The target is the probable chemoreceptor glutamine deamidase CheD from Desulfocurvibacter africanus.

Target sequence: MRQMPVETPEMNLVYLMIAAGGVFLEPTTVQTVLGSCVSVTFHCPVRRIGGIFHALLPRAADYPRDNPASTPYKYVDTAILTVLDGLEKQGVRRQGLEAKVFGGSCGNQDQSSGVGLRNVEAAFETLEHCRVRVKAADVGGRRGRKLLFLTHAGDVYVKRLGAEIEGGDESCRP

Starting binder sequence: EEWREAPEVDPREMLRLLRRFLRRAGGMSADEYREATEELSERFRRRSRRRRPSPRFREIFLR

Folding the sequences together gives this model.
Amino acid sequence: MRQMPVETPEMNLVYLMIAAGGVFLEPTTVQTVLGSCVSVTFHCPVRRIGGIFHALLPRAADYPRDNPASTPYKYVDTAILTVLDGLEKQGVRRQGLEAKVFGGSCGNQDQSSGVGLRNVEAAFETLEHCRVRVKAADVGGRRGRKLLFLTHAGDVYVKRLGAEIEGGDESCRP
Amino acid sequence: EEWREAPEVDPREMLRLLRRFLRRAGGMSADEYREATEELSERFRRRSRRRRPSPRFREIFLR
Repeated sequence: MRQMPVETPEMNLVYLMIAAGGVFLEPTTVQTVLGSCVSVTFHCPVRRIGGIFHALLPRAADYPRDNPASTPYKYVDTAILTVLDGLEKQGVRRQGLEAKVFGGSCGNQDQSSGVGLRNVEAAFETLEHCRVRVKAADVGGRRGRKLLFLTHAGDVYVKRLGAEIEGGDESCRP
Repeated sequence: EEWREAPEVDPREMLRLLRRFLRRAGGMSADEYREATEELSERFRRRSRRRRPSPRFREIFLR
């Protein structure tokens, strides 16, 4: 079997940390893991660039002791605005974007006021106010998620976690 | 589990359902919360069709 040298463009690989985000002008595979946190992906098909963040709390105004300017990706609402501003500086208008929303599980449960679904609500509300089209979503539930976002193509692949943890059914499969 | 793409959604309907759930959540026991979140997730899934990963994805990530 002949092994070809990699002629396809090598994609950058980035692990996106909690409370992080940005705009990606070069083709990049961005991966992140979500529990109650939310990521929103943004893709401009015309320019073939994207943005993404990984936020942990719904709205900056609900946490008045924090300074949102120093942590722009910590809150869903300010993270959306920050990524949109970064895309606008690259000449991308909001009408040219497709967004997808992920995460917000209620993994440790519990609480009837768990932050996961509040993060999801903040994402949909803020994207609606910003007039950004939401194409797809995979949100809620009790299992965590691993994402792979291909910034150039806009594709997002999701793998649910926790099936291996919850009862062992998945761990028994070869 | 398999890698899958997220289903397409109606974002206004999802927001409406989420707000309805969240208004009721403070009065739920843990069991009621769990059941309601499962029901909510099922309603989201009924609005879409799943997609399988493309051959390109399989070639890149699953070889």

Every structure and outcome here is a computational prediction, not a measurement.

## Trial 1: R4H and P53Q

With R4H and P53Q, the binder is predicted to bind about as well as the starting design, which remains the reference. Binder Arg4, in the N-terminal loop, makes a backbone hydrogen bond with target Val158. Histidine keeps it, leans against Val158 and adds hydrogen bonds to that residue and target Asp138, with no evident benefit. Binder position 53 stays outside the interface.

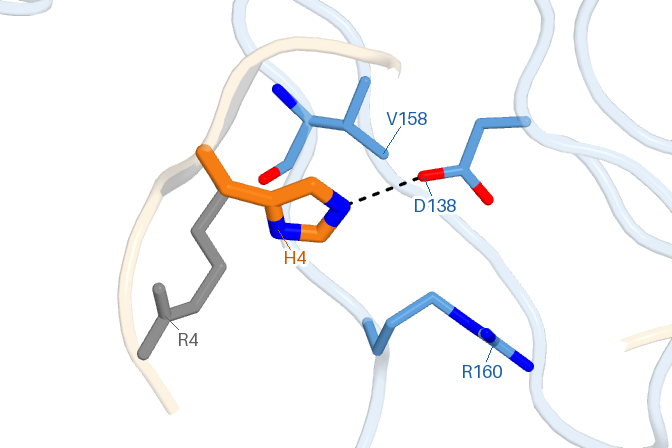
R4H with target Asp138, Val158 and Arg160, showing the old side chain in gray, the new one in orange and target residues in blue. In every panel, a dashed line is a polar contact in that particular model; the description keeps to bonds found in a majority of the models.

## Trial 2: V9Y and M28Q

V9Y with M28Q is predicted to bind far worse. Binder Val9 pairs its backbone with target Lys135 and rests against Ala136 and Ala137, while binder Met28 has no lasting contact. The variant cannot be placed reliably. Tyrosine may be too bulky for a loop lying so close to the target's strand, though the substitutions are not tested separately.

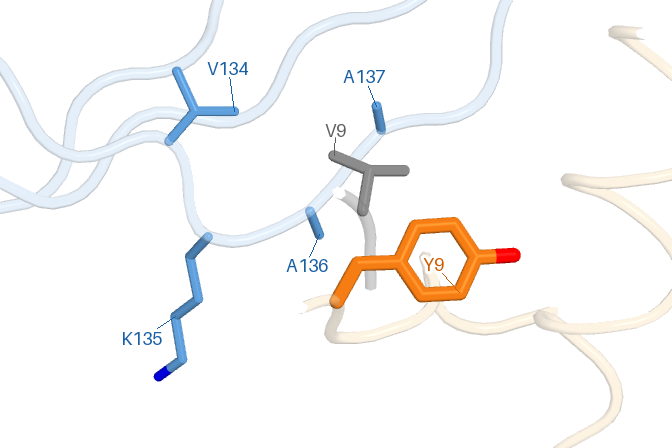
V9Y beside target Val134, Lys135, Ala136 and Ala137.

## Trial 3: E8L and L18M

This trial combines E8L and L18M, and the result is predicted to bind worse. Binder Leu18, in helix 1, sits against Leu117, Val120 and Phe124 on a target helix. Methionine keeps the first two but trades Phe124 for Glu121, perhaps fitting this hydrophobic patch less snugly. In the binder's loop, Leu8 lies against target Lys135, which Glu8 only grazes, but neither this nor small gains elsewhere rescue the variant.

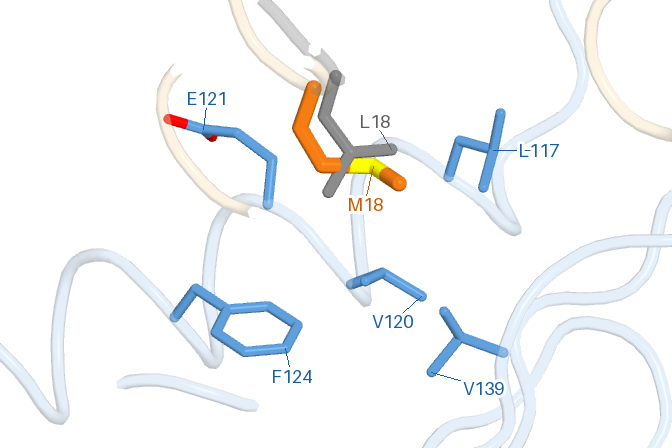
L18M with target Leu117, Val120, Glu121, Phe124 and Val139.

## Trial 4: L18F, F57S and F61S

Together, L18F, F57S and F61S give a design predicted to bind worse. Binder Phe18 makes the same trade of target Phe124 for Glu121. In helix 3, binder Phe57 covers target Tyr157, and Phe61 meets target Thr29, Leu148 and Leu150; the small, polar serines keep none of this. Either the altered fit or the lost hydrophobic cover could be responsible.

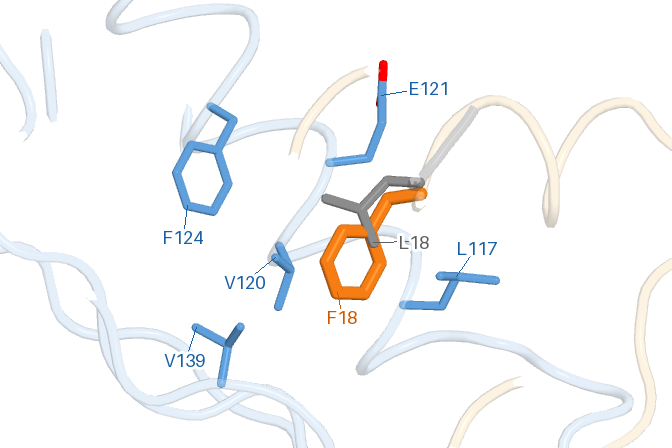
L18F with target Leu117, Val120, Glu121, Phe124 and Val139.

## Trial 5: Y33S and F61W

A binder carrying Y33S and F61W is predicted to bind worse. In helix 2, binder Tyr33 lies against target Gln111, whereas serine touches Ser112. Binder Trp61 leaves the Thr29, Leu148 and Leu150 patch for target Met11. Despite new contacts along helix 2, binder Leu18 loses target Leu117, and Ser41 loses its hydrogen bond to target Gly141, suggesting that the disturbance spreads.

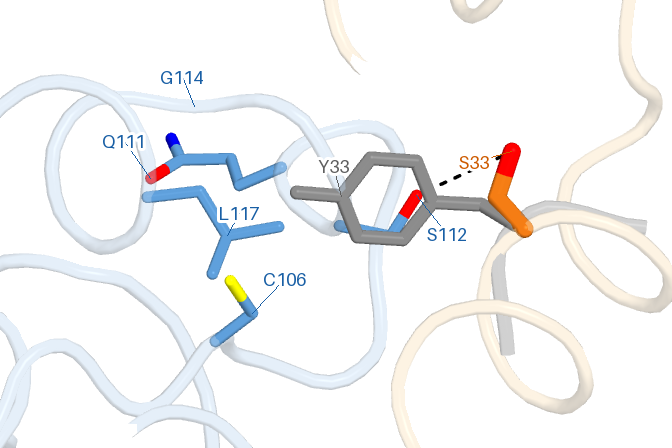
Y33S near target Cys106, Gln111, Ser112, Gly114 and Leu117.

## Trial 6: E1V, L18N and G26R

With E1V, L18N and G26R, the design is predicted to bind far worse. Binder Val1 cannot keep the salt bridge from Glu1 to target Arg143. Binder Asn18 gives up leucine's hydrophobic contacts, instead hydrogen bonding to the backbone of target Leu117 and touching Glu121. Binder Arg26 finds no partner.

The binder also repositions, and helix 2 loses its polar links to target Gly141 and Arg142. A polar amide on a greasy patch is a plausible cause, though not an isolated one.

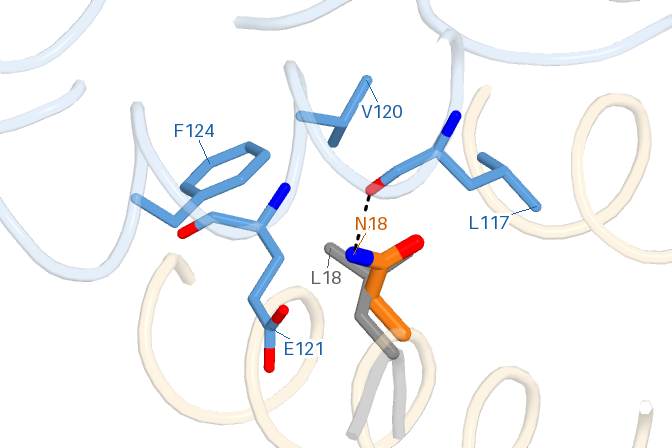
L18N with target Leu117, Val120, Glu121 and Phe124.

## Trial 7: R4E, S41A and I60R

The combination of R4E, S41A and I60R is predicted to bind better, and it becomes the reference. Binder Glu4 keeps the backbone bond to target Val158, and its negative charge may suit a strand carrying Lys159 and Arg160. Binder Ala41 gives up serine's hydrogen bond to target Gly141 and nestles against Gly140. Binder Arg60, like the isoleucine before it, stays off the target.

Helix 2 now engages differently: binder Thr37 hydrogen bonds to target Gly141, and Glu38 exchanges its salt bridge with target Arg142 for a bond to that residue's backbone. A closer fit against the glycine loop could explain the gain, but no single substitution can be credited.

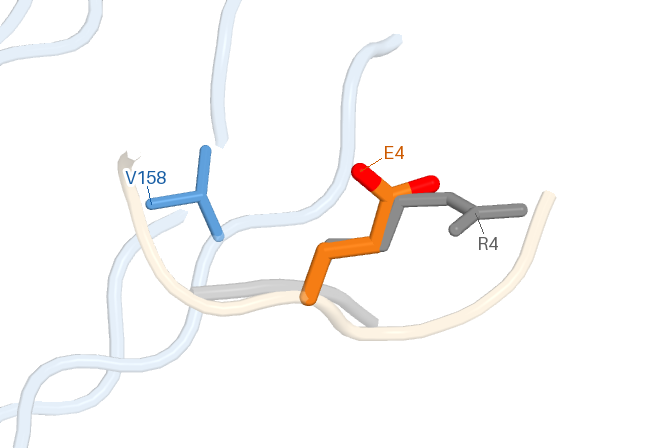
R4E beside target Val158.

## Trial 8: P7Y, R19Y and F44A

Adding P7Y, R19Y and F44A yields a variant predicted to bind worse. Binder Tyr7 keeps proline's backbone bond to target Ala137 and gains contacts with Asp138 and Val139, but nearby binder Val9 loses its backbone bond to target Lys135. Binder Tyr19 replaces arginine's salt bridges to target Glu121 and Glu125 with a touch on the first and a hydrogen bond to the second. Binder Ala44 cannot reach target Val139 as phenylalanine does. The lost charge pairing, strand pairing and packing may all contribute.

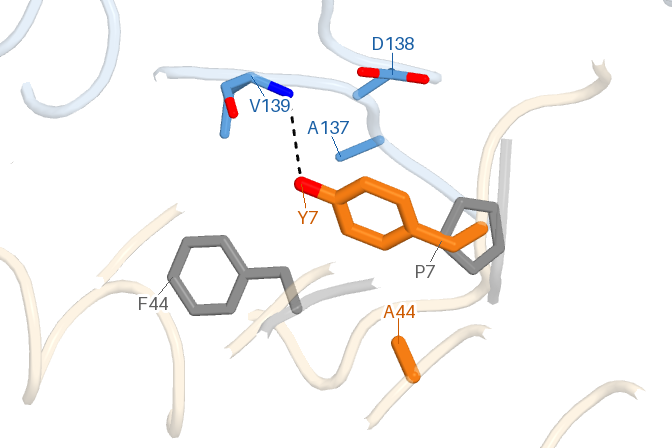
P7Y and F44A with target Ala137, Asp138 and Val139.

## Trial 9: R34H and R45Q

R34H paired with R45Q is predicted to bind worse. In helix 2, binder Arg34 sits by target Arg142, and binder Arg45 near target Arg145 and Arg160. Both substitutions remove apparent repulsion: His34 hydrogen bonds to Arg142, and Gln45 leaves the interface. However, binder Thr37 loses packing and a hydrogen bond at target Gly141, which may outweigh any electrostatic relief.

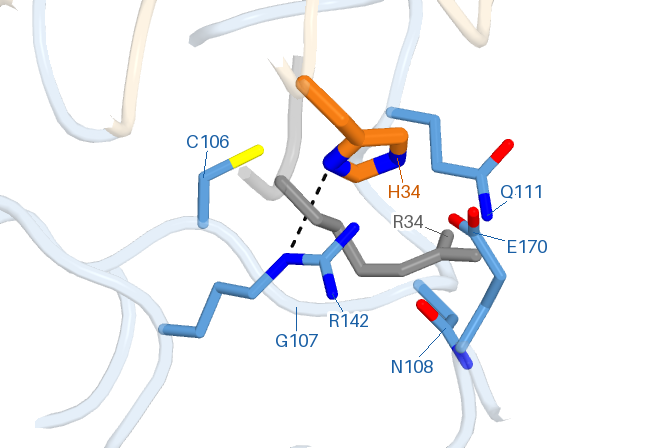
R34H near target Cys106, Gly107, Asn108, Gln111 and Arg142.

## Trial 10: L15E, R58K and L62A

Substituting L15E, R58K and L62A produces a design predicted to bind worse. Binder Leu15, in helix 1, lies across target Glu121, Phe124 and Glu125. Glutamate keeps only Phe124 and brings negative charge near Glu125 and Glu128. The binder's N-terminal loop also loses contacts. Since binder positions 58 and 62 stay clear of the target, repulsion and reduced packing at 15 are the likeliest explanation.

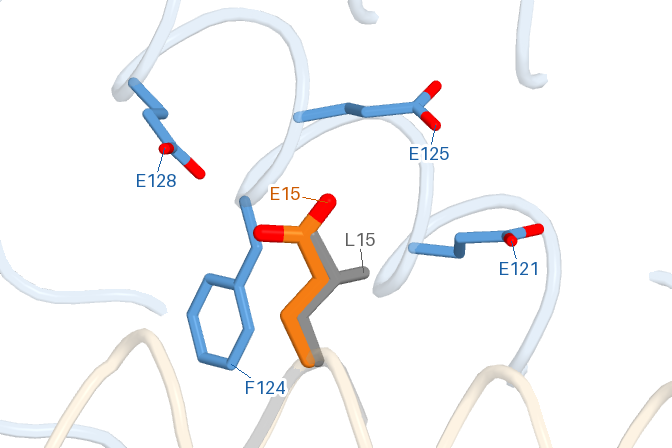
L15E with target Glu121, Phe124, Glu125 and Glu128.

## Trial 11: L22A, Y33W and F44H

The variant with L22A, Y33W and F44H is predicted to bind worse. Binder Leu22 covers target Leu117 and Glu121, which alanine scarcely reaches. Binder position 33 moves from target Cys106 and Gln111 to Leu117, and His44 loses phenylalanine's contact with target Val139. The binder settles differently, with Leu18 slipping off target Leu117 and helix 1 losing salt bridges to target Glu121 and Glu128. Thinner hydrophobic packing may have unseated that helix.

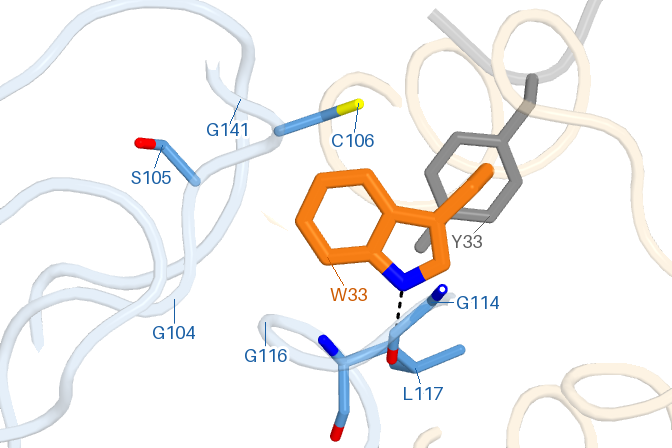
Y33W among target Ser105, Cys106, Gly114, Leu117 and Gly141.

## Trial 12: S54P, F61Y and R63Q

S54P, F61Y and R63Q leave predicted binding essentially unchanged, so the trial 7 design stays the reference. There, binder Phe61 only brushes target Met4, Pro5 and Tyr157. Tyrosine settles against target Thr29 and Leu148 without a noticeable return, while binder positions 54 and 63 remain away from the interface.

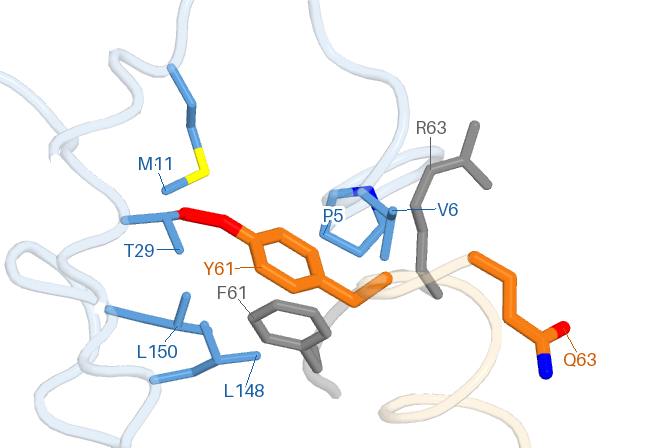
F61Y and R63Q near target Met11, Thr29, Leu148 and Leu150, with the old binder overlaid on the new pose.

## Trial 13: W3I, L18E and F21M

When W3I, L18E and F21M are combined, the binder is predicted to bind far worse. No trustworthy complex emerges, so only the old contacts offer clues. Binder Trp3 spreads over target Lys146, Leu148, Tyr157, Val158 and Lys159, a surface isoleucine is probably too small to cover. Binder Leu18 and Phe21 both meet target Leu117, and Glu18 would put a charge on that hydrophobic patch, beside target Glu121. Two separate anchoring sites may be weakened at once.

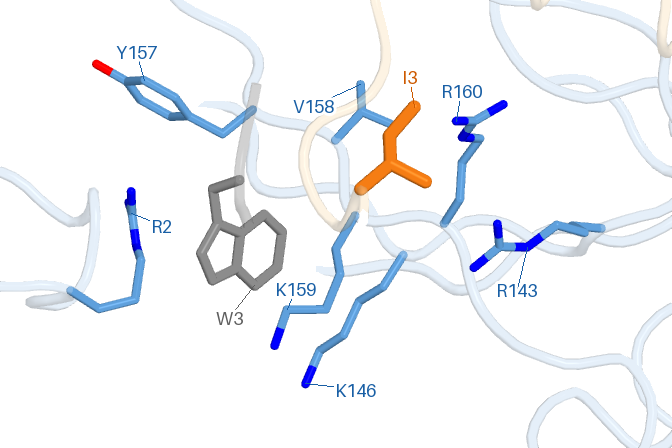
W3I near target Lys146, Tyr157, Val158 and Lys159, with the variant superimposed on the earlier design's pose.

## Trial 14: F61L and L62V

With F61L and L62V, predicted binding holds level, and neither is kept. Binder Leu61 trades phenylalanine's glancing contacts for one with target Leu148, which binder Phe57 now touches too. Binder position 62 still has no partner. In this reference, position 61 apparently does not need an aromatic ring.

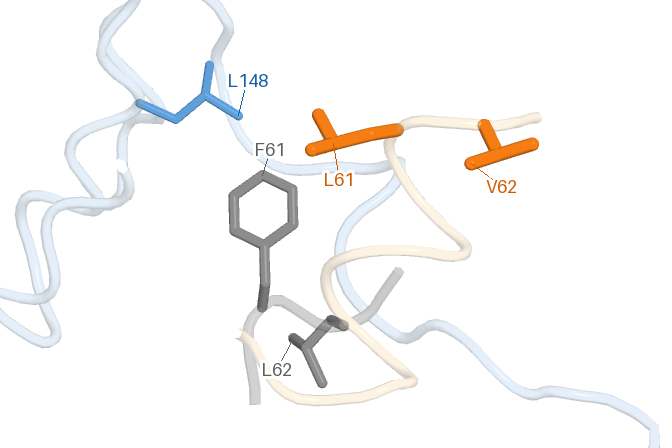
F61L and L62V with target Leu148, the old binder being overlaid on the new pose.

## Trial 15: L18Y, R19N and T37S

L18Y, R19N and T37S make a design that is predicted to bind far worse, and its placement is too uncertain to read contacts from. Tyrosine may crowd binder Leu18's site on target Leu117 and Val120. Asparagine cannot reproduce binder Arg19's salt bridges to target Glu121 and Glu125, and serine lacks a methyl group that may help binder Thr37 fit against target Gly141. Any of these could matter.

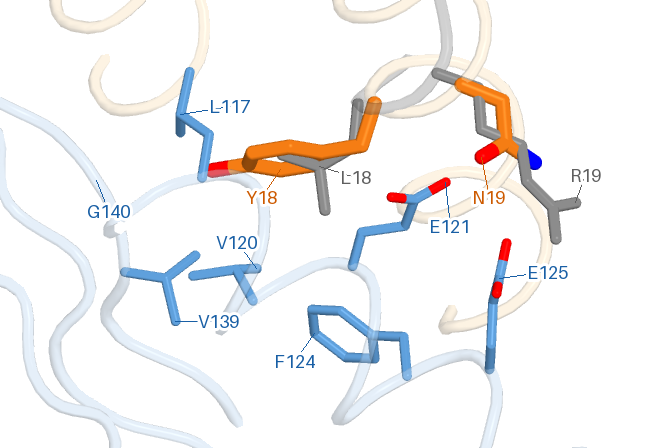
L18Y and R19N with target Leu117, Val120, Glu121, Phe124 and Glu125.

## Trial 16: R58K and F61Y

The design with R58K and F61Y is predicted to bind much like the reference, which stays in place. Binder position 58 remains off the target, and this time Tyr61 finds no consistent partner, again suggesting a peripheral role. The salt bridge from binder Glu1 to target Arg143 also disappears at little apparent cost.

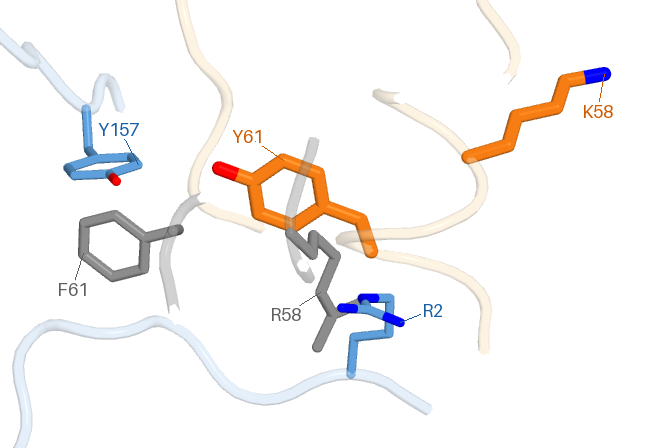
F61Y and R58K with target Arg2 and Tyr157, the old binder being superimposed on the new pose.

## Trial 17: E5Q and M14V

Introducing E5Q and M14V gives a design predicted to bind better, and both are carried into the new reference. Binder Glu5 rests on target Tyr157 but holds its negative charge near target Asp155. Glutamine, similar in shape but neutral, lies against both. In helix 1, binder Val14 keeps methionine's contact with target Phe124 and gives up Ala137. Relief of repulsion is the readiest explanation, although valine's share cannot be separated out.

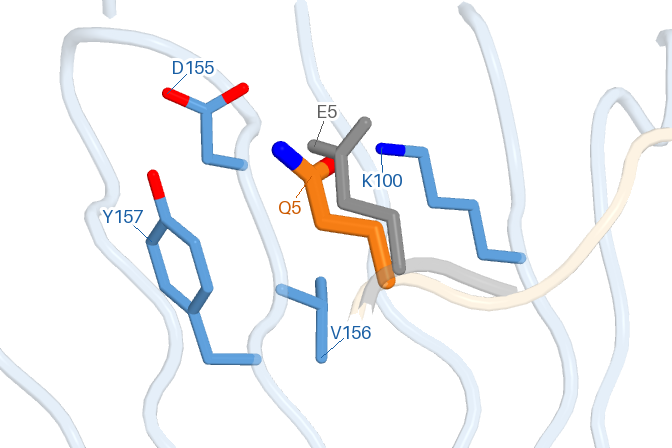
E5Q with target Lys100, Asp155, Val156 and Tyr157.

## Trial 18: A30E and R56E

With A30E and R56E added, the binder is predicted to bind worse. Neither original residue contacts the target, and Glu56 in helix 3 does not either. Binder Glu30 reaches target Gln111, but farther along helix 2, Thr37 loses its hydrogen bonds and packing with target Gly141. New packing by binder Glu38 evidently does not compensate. As in trial 9, the setback accompanies a loosening at Thr37.

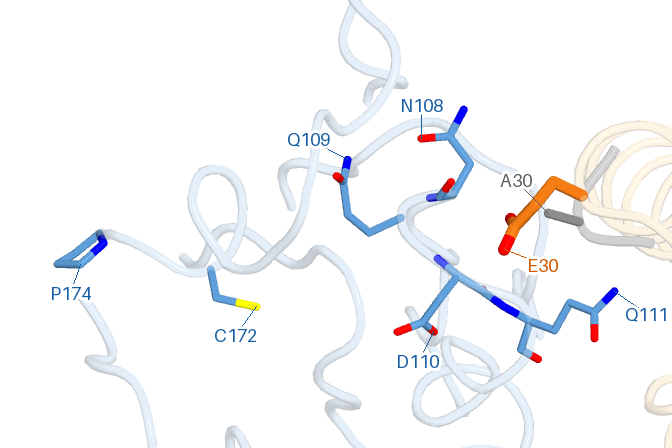
A30E near target Asn108, Gln109, Asp110 and Gln111.

## Trial 19: A6H, L18E and E59D

A6H, L18E and E59D together are predicted to bind far worse, with no dependable binding arrangement. Binder Ala6 tucks against target Phe102, Ala137 and Asp138, where histidine may not fit. Binder Glu18 would again bring a charge to target Leu117 and Val120, next to Glu121. Binder Glu59 lies outside the interface, making the other two substitutions the likelier causes.

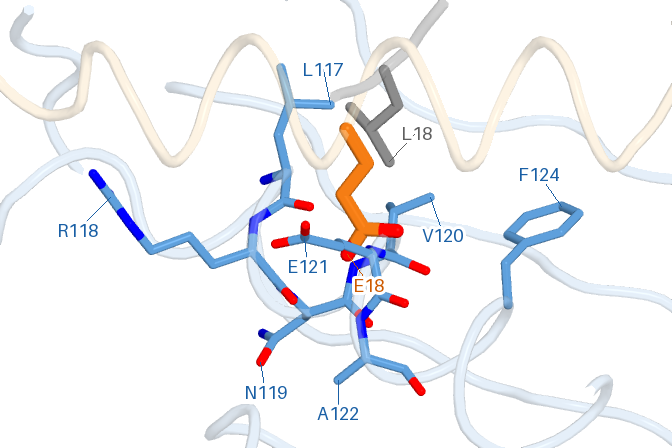
L18E near target Leu117, Val120, Glu121 and Phe124, with the variant superimposed on the earlier design's pose.

## The final design and what the target favors

The best design is the one from trial 17, carrying R4E, E5Q, M14V, S41A and I60R. It is predicted to bind far better than the starting design, with a confidently modelled interface.

Final binder sequence: EEWEQAPEVDPREVLRLLRRFLRRAGGMSADEYREATEELAERFRRRSRRRRPSPRFRERFLR

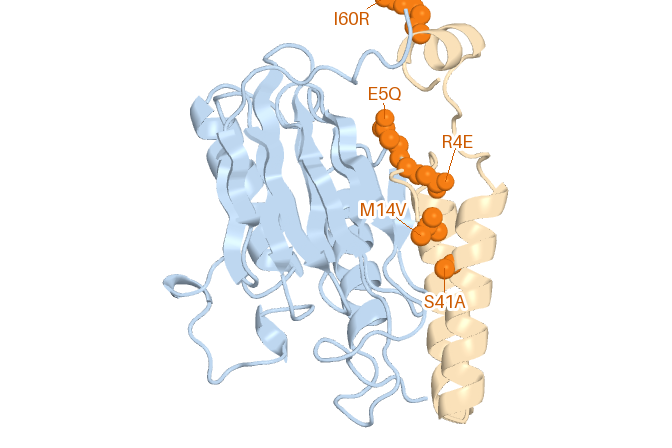
The final complex, with the target in pale blue, the binder in pale orange and side chains that differ from the start as orange spheres.

The predictions favor an extended binder loop whose backbone pairs with target Val158, Ala137 and Lys135. That loop does best with a broad aromatic at position 3, glutamate at 4, neutral glutamine at 5 beside target Asp155, and compact residues at 6, 7 and 9.

On helix 1, they favor nonpolar binder residues at 14, 15, 18, 21 and 22 along the target helix bearing Leu117, Val120 and Phe124, with binder Arg19 facing its glutamates. Every variant replacing Leu18 is predicted to bind worse, and far worse with asparagine, glutamate or tyrosine, though each also carries other substitutions.

On helix 2, they favor binder Thr37 and a small Ala41 against target Gly141 and Gly140, with Phe44 covering target Val139. The binder's C-terminal end is more forgiving, accepting phenylalanine, tyrosine or leucine at 61.

The predictions argue against acidic side chains beside the target's acidic residues, polar groups on its hydrophobic patch, extra bulk in the strand-pairing loop, and changes that pull binder Thr37 away from target Gly141, even when they add a contact or remove a repulsion elsewhere.